Minibinder variants against the Pca operon regulatory protein

The target is the IclR-ED domain of the Pca operon regulatory protein from Acinetobacter baylyi.

Target sequence: LPKISQPLLNLLTTQTSLIYSVMVLDGYEAITIARSAAHQQTDRVNPYGLHLGNRLPAHATSAGKILLAYLDDHAQQEWLNQYPLQRLTKYTYTNNIDFLRLLSEIKEQGWCYSSEEHELGVHALAVPIYGQQSRVVAALNIVSPTMRTTKEYLIQHILPLLQETARELRNIL

Starting minibinder, 79 residues: SDDDDEEEAALIDKIADFMARILEKLLSGNPKALAEFRKNIPEAKKYLRKMVRLQFNGENVFEAMRDYREFLDEVIAAA

Here is the predicted structure of the unmutated complex.
């Protein structure tokens, strides 16, 4: 998956000037397994933790919530029993009943937009990547400062690109 | 072996086809640019295959990405 996804992530970055990643679930965290190449030599160290191997709390990130939403009901309950929903900002979901309803809504619509739940001034958009047997195996993700992109731009222009890319990745998997 | 090389070349071409479809999606809001791009898909795929091949070999892709960007800019300008 990382080898196959890398050229597609690079293309998206070339065309949109945004950084894209593929993430997988590992316990409490979503882990970056592929990330698009930076365009410019002057790119700073990424302050939002989008480097390869970076770990983010799954419940507070769009990629993490996609990965959790596509677990079956038993696995979702087991996950919540093992990992409390730690408050990271005033926007973090911390109530299990509300969080399960959120996961159900995410699964029904097929994408997740998340704003400031992990870090203030940051929002993200994610879609599932399907593997064999229609199982979700990863999340395709974009994280951006709220000053750089709007929710409307992400939903209207970036979401269709993420969905198309995930569909093409499925055709290879 | 020669069979492994043929399988990798087929995979590279398949990924380049997917990249071309993503580009059509990107251009869907500009019908004139989309039409011009479609006329140039065989040439576009040469650039896309090179980018995929370099990435698979662990080679630096930035020059190939720049060359592709210049090609795409010319296609859009021609629309």

The site on the target comprises two helical stretches, Lys3 to Gln15 and Pro160 to Ile172, and the loop residues Ala37, Ala38 and His39. It mixes nonpolar side chains, such as Pro7, Leu8 and Leu11, with polar and charged ones, such as Gln15 and Glu168.

All structures and outcomes here come from computation, not experiment. Each mutant is made from the best design so far and compared with it, and its edits carry forward only where stated.

1. Q: In p.Leu11Ala + p.Phe18Tyr, the binder's original Leu11 grazes target Ile172, and its Phe18 rests on target Glu168, Asn171 and Ile172. Is the predicted effect on binding a gain, a loss or neutral?

A: Neutral. Binder Ala11 makes no lasting contact, while Tyr18 keeps the same partners. Neither the leucine's bulk nor the added hydroxyl seems to matter much.

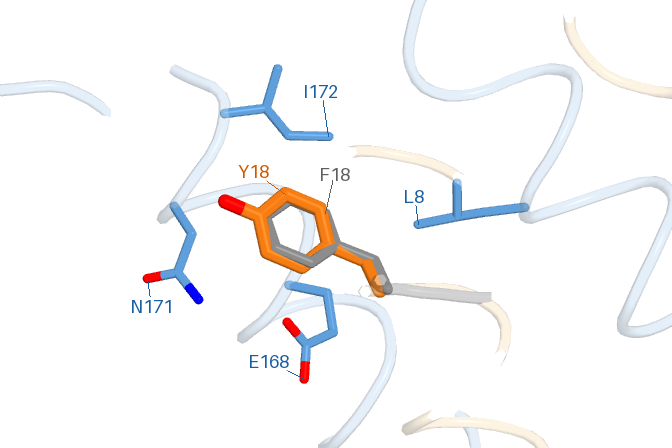
The p.Phe18Tyr edit, with the old side chain gray, the new one orange, and target Leu8, Glu168, Asn171 and Ile172 blue. The close-ups each come from a single predicted structure, whose polar contacts are dashed; only those that persist from model to model count as bonds in the text.

2. Q: Binder Phe56 touches target Lys3, and binder Tyr68 touches target Leu11. How does p.Phe56Gln + p.Tyr68Trp compare with the best design so far in predicted affinity?

A: It outperforms that design, and both edits carry forward. Binder Gln56 only brushes target Lys3, Trp68 stays on target Leu11, and binder Met65 reaches target Thr14. The larger ring may bury more surface, but neither edit can be credited alone.

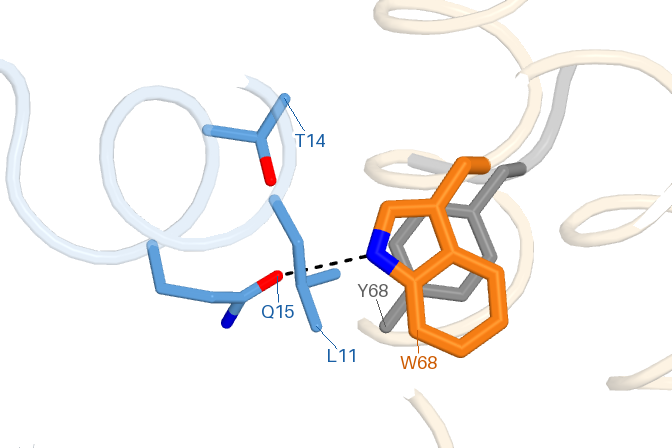
The p.Tyr68Trp edit beside target Leu11, Thr14 and Gln15.

3. Q: Binder Leu26 lies against target Gln15 and Leu161, Gln56 brushes target Lys3, and Trp68 meets target Leu11. What would you anticipate from p.Leu26Tyr + p.Gln56Phe + p.Trp68Tyr?

A: A large improvement in predicted binding, and all three edits carry forward. Binder Tyr26 keeps leucine's partners and hydrogen-bonds to the backbone of target Gln15. Phe56 returns to target Lys3, while Tyr68 contacts target Leu11, Thr14 and Gln15, hydrogen-bonding to the last. Two edits restore starting residues, so the advantage over the start belongs to Tyr26, plausibly through its hydrogen bond.

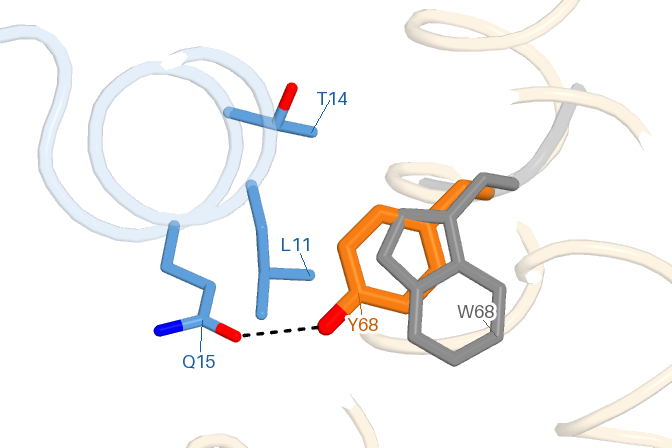
The p.Trp68Tyr edit beside target Leu11, Thr14 and Gln15.

4. Q: Binder Ile22 sits among target Leu8, Leu11, Glu164, Thr165 and Glu168, and binder Met65 touches target Asn10. Would switching to p.Ile22Val + p.Met65Ile improve the design?

A: No, a large setback is predicted. Val22 retains only target Leu11 and Glu164, and Ile65 shifts to target Thr14. Valine probably underfills the space between the target helices, though either edit could contribute.

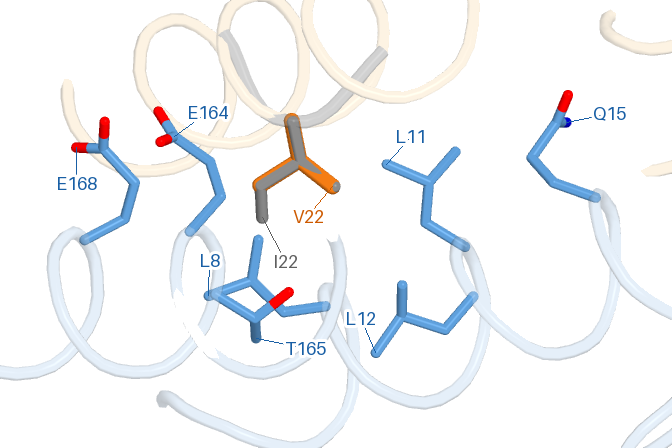
The p.Ile22Val edit among target Leu8, Leu11, Leu12, Gln15, Glu164, Thr165 and Glu168.

5. Q: Binder Phe56 leans on target Lys3. Does p.Phe56Leu leave binding unchanged?

A: No, predicted binding goes down. Leu56 hardly reaches that lysine, binder Ile15 loses target Ile4, and binder Met19 loses target Pro7 and Leu8. A ring may cover the lysine's hydrocarbon stem better; in mutant 2, the accompanying edit may have masked the cost of removing it.

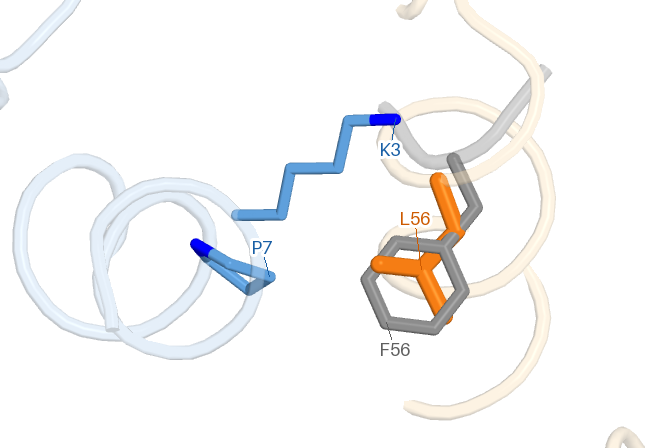
The p.Phe56Leu edit near target Lys3 and Pro7.

6. Q: Binder Arg69 rests on target Thr14 and hydrogen-bonds to the target backbone at Thr14 and Gln15. Does p.Arg69Thr leave binding better or worse?

A: Neither; predicted binding looks about equal. Thr69 lacks those hydrogen bonds and only skims target Thr14, while binder Leu23 gains target Leu11 and Gln15. The arginine's bonds may be worth little more than the bonds to water that they replace.

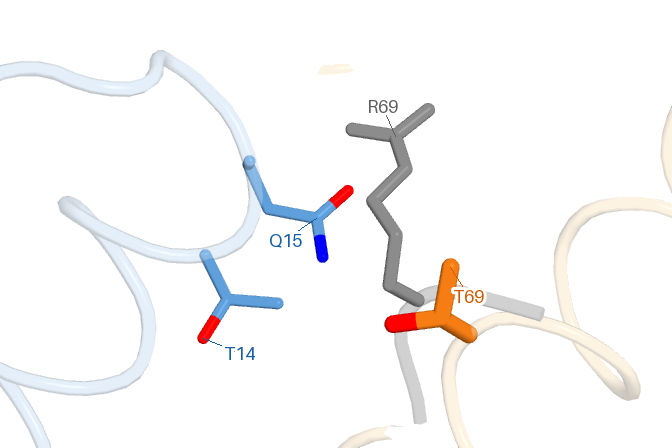
The p.Arg69Thr edit near target Thr14 and Gln15.

7. Q: The mutant p.Phe56Tyr + p.Arg69Asn alters the binder's ring on target Lys3 and its arginine at target Thr14 and Gln15. Would you label it a gain, a loss or neutral?

A: Neutral, by prediction. Tyr56 contacts target Lys3 and Pro7 and hydrogen-bonds to the lysine's backbone, while Asn69 makes only faint contact with target Thr14 and Gln15. Both edits may be tolerated, or their effects may cancel.

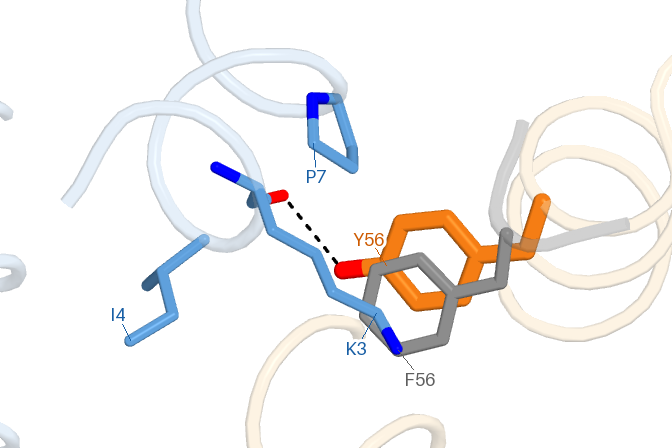
The p.Phe56Tyr edit with target Lys3, Ile4 and Pro7.

8. Q: Binder Ile22 bridges the target helices around Leu11 and Thr165, and binder Lys25 lies along target Pro160, Leu161 and Glu164. How does p.Ile22His + p.Lys25Phe compare with the best design so far?

A: Its predicted affinity falls far short. His22 hydrogen-bonds to target Gln15 and Glu168 but gives up target Leu8 and Thr165, while Phe25 keeps lysine's partners. Binder Arg21 moves its salt bridge from target Glu168 to Glu164. A polar ring may fit this partly nonpolar space poorly despite its new bonds, although the two edits are not separated.

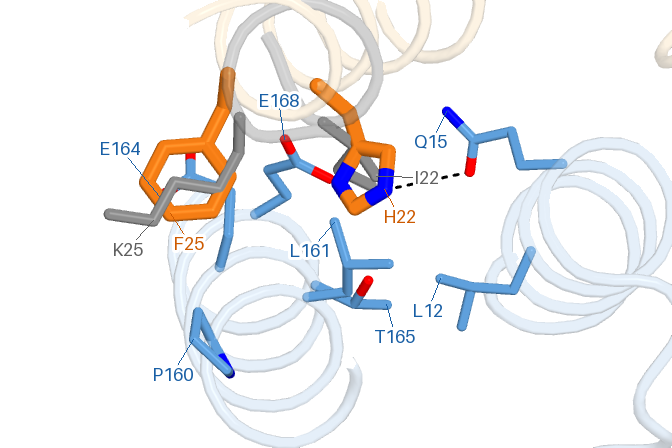
The p.Ile22His + p.Lys25Phe edits with target Leu12, Gln15, Pro160, Leu161, Glu164, Thr165 and Glu168.

9. Q: Binder Arg69 hydrogen-bonds to the backbone of target Thr14 and Gln15. If you try p.Arg69Tyr, what outcome do you anticipate?

A: A steep decline in predicted binding. The mutant cannot be placed reliably on the target, so contacts offer no explanation. Since smaller residues are tolerated here, the rigid ring is a likelier cause than the missing arginine.

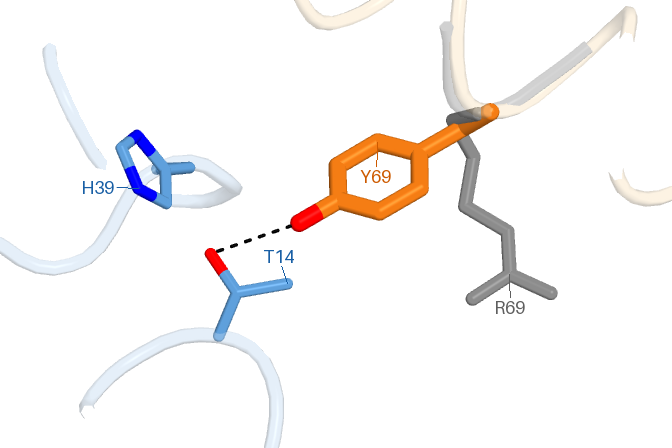
The p.Arg69Tyr edit near target Thr14 and His39, with the old binder laid onto the new pose.

10. Q: Binder Phe62 covers the target loop at Ala37, Ala38 and His39. Would adopting p.Phe62His improve binding?

A: No, it is predicted to be a lateral change. His62 keeps target Ala38 and His39, and binder Asn60 also reaches target His39. The loop seems to accept a smaller, more polar ring.

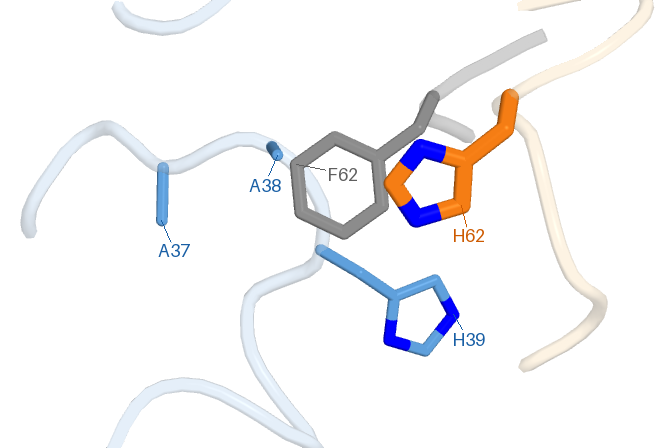
The p.Phe62His edit beside target Ala37, Ala38 and His39.

11. Q: Binder Met19 nestles against target Pro7, Leu8 and Leu11. Is binding unchanged by p.Met19Leu?

A: No, predicted binding drops sharply. The modelled complex is too uncertain for its contacts to be read. Both residues are nonpolar, so shape may be the issue: flexible, unbranched methionine could fit where forked leucine cannot.

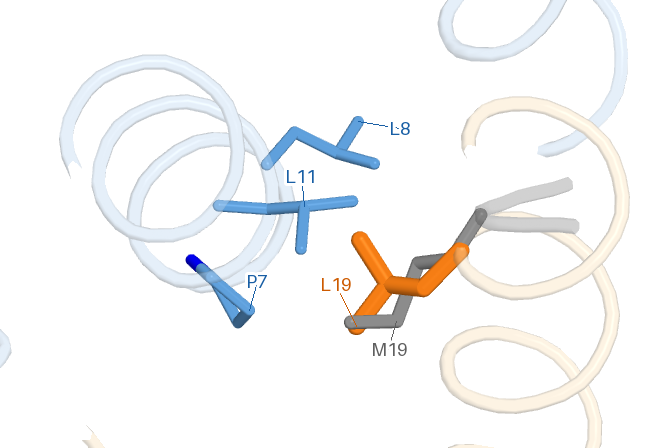
The p.Met19Leu edit with target Pro7, Leu8 and Leu11.

12. Q: Binder Gln55 touches target Gln6 and Pro7 and hydrogen-bonds to target Asn10. Is binding better or worse with p.Gln55Ser?

A: Better, by prediction, and the edit carries forward. Ser55 keeps only target Pro7. The contacts do not explain the gain, though a short side chain may cost less to hold still than a long, flexible one.

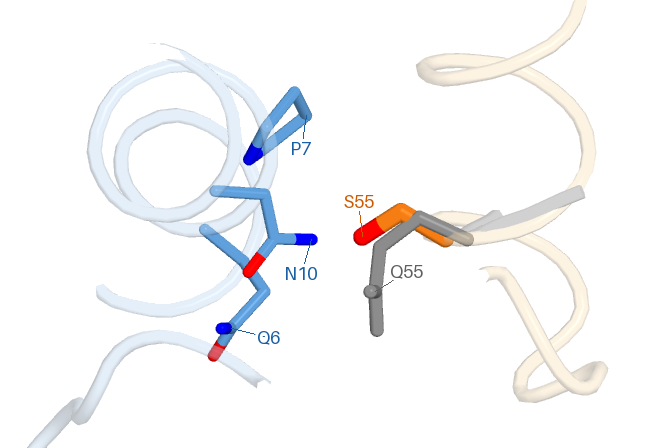
The p.Gln55Ser edit near target Gln6, Pro7 and Asn10.

13. Q: Binder Tyr26 lies against target Gln15 and Leu161 and hydrogen-bonds to that glutamine's backbone. Is p.Tyr26Leu a gain, a loss or neutral for binding?

A: A predicted loss. Leu26 touches the same residues but cannot form the hydrogen bond, and binder Met19 and Ile22 both lose target Leu8. This agrees with mutant 3 and suggests that tyrosine helps seat the binder's first helix.

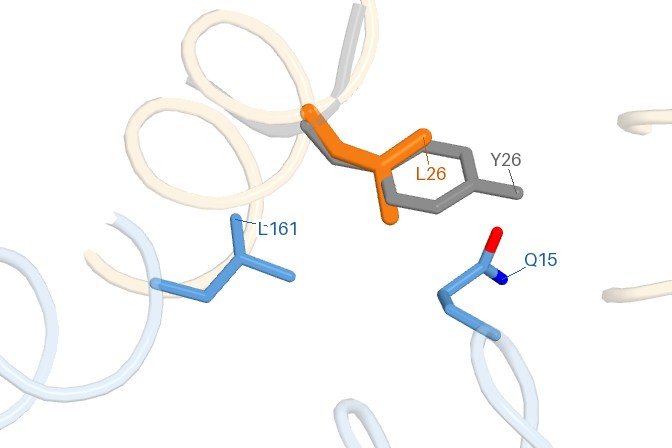
The p.Tyr26Leu edit beside target Gln15 and Leu161.

14. Q: Binder Ile15 touches target Ile4 and Pro7, and binder Tyr68 spans target Leu11, Thr14 and Gln15. How does p.Ile15Leu + p.Tyr68Glu compare with the best design so far?

A: It falls far short in computed affinity. Leu15 keeps only target Ile4, Glu68 finds no stable partner, and binder Phe62 loses target Ala37 and Ala38. Replacing a ring with a charge beside a target leucine is probably costly, but the edit at binder position 15 may share the blame.

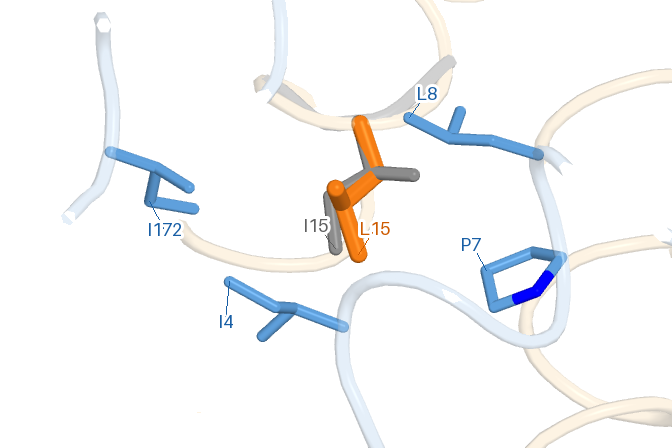
The p.Ile15Leu edit with target Ile4, Pro7, Leu8 and Ile172.

15. Q: Binder Phe18 rests on target Glu168, Asn171 and Ile172. What would you expect from p.Phe18Ala?

A: An improvement in predicted binding, and the edit carries forward. Ala18 touches only target Glu168, while binder Ile22 regains target Glu164. Tyrosine here behaves much like phenylalanine in mutant 1, so removing the ring altogether may let the helix settle more comfortably.

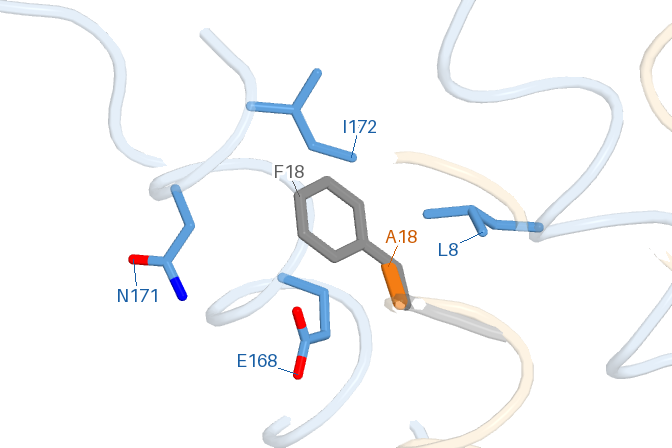
The p.Phe18Ala edit near target Leu8, Glu168, Asn171 and Ile172.

16. Q: Binder Leu23 makes only glancing contact with target Gln15. Would moving to p.Leu23Ser improve the design?

A: Yes, an improvement is predicted, and the edit carries forward. Ser23 hydrogen-bonds to target Gln15 as binder Tyr68 loses its own bond there, and binder Met65 gains target Thr13. A small hydroxyl group probably suits the glutamine's amide better than a loosely engaged leucine does.

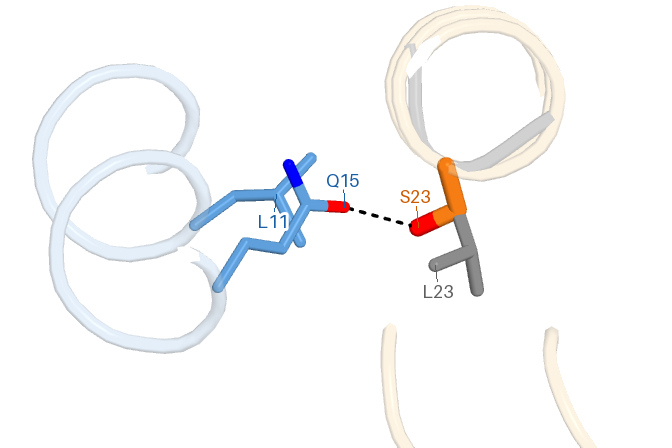
The p.Leu23Ser edit beside target Leu11 and Gln15.

17. Q: Binder Phe62 covers target Ala37, Ala38 and His39, while binder Arg69 touches target Thr14 and hydrogen-bonds to the backbone of target Gln15. Does p.Phe62Asp + p.Arg69Lys leave binding better or worse?

A: Neither; modelled binding looks about equal. Asp62 retains only target His39, and Lys69 just grazes target Thr14. Neither original side chain appears essential, in line with mutants 6 and 10.

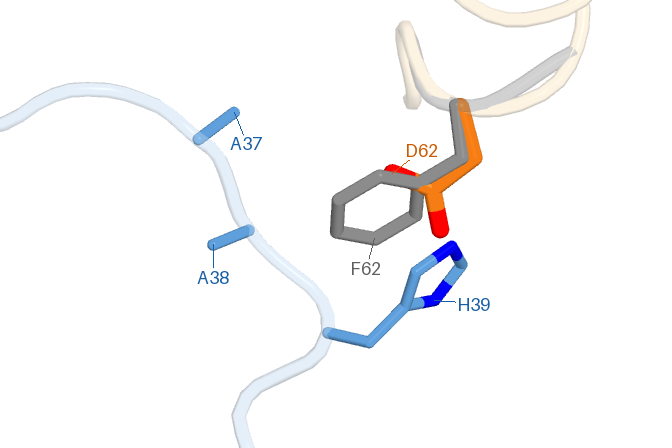
The p.Phe62Asp edit with target Ala37, Ala38 and His39.

The best design overall is mutant 16, which is predicted to bind far better than the start and has a confidently modelled interface. It differs from the start by p.Phe18Ala + p.Leu23Ser + p.Leu26Tyr + p.Gln55Ser.

Its sequence: SDDDDEEEAALIDKIADAMARISEKYLSGNPKALAEFRKNIPEAKKYLRKMVRLSFNGENVFEAMRDYREFLDEVIAAA

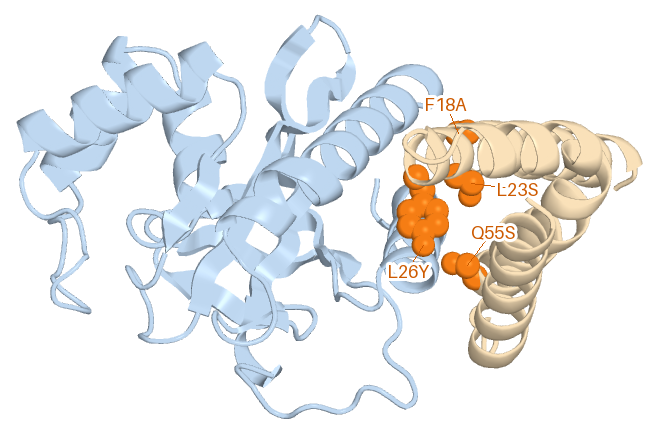
The whole final complex, with the target pale blue, the binder pale orange, and side chains that differ from the start as orange spheres.

What does this target want from a binder? The predictions favor a nonpolar center on the binder's first helix, with flexible Met19 against target Pro7, Leu8 and Leu11, and Ile22 bridging the target helices. Nearby, binder Arg21 pairs with target Glu168. They also favor hydroxyl groups around target Gln15, supplied by binder Tyr26 and Ser23, and small side chains at binder positions 18 and 55, even at the price of contacts. Aromatic rings appear to suit binder position 56, against target Lys3, and position 68, against target Leu11. Binder positions 62 and 69 accept several polar replacements.

The predictions disfavor leucine at binder positions 19, 26 and 56, and tyrosine at 69. Valine or histidine at 22 and glutamate at 68 also look best avoided, though that evidence comes only from paired edits.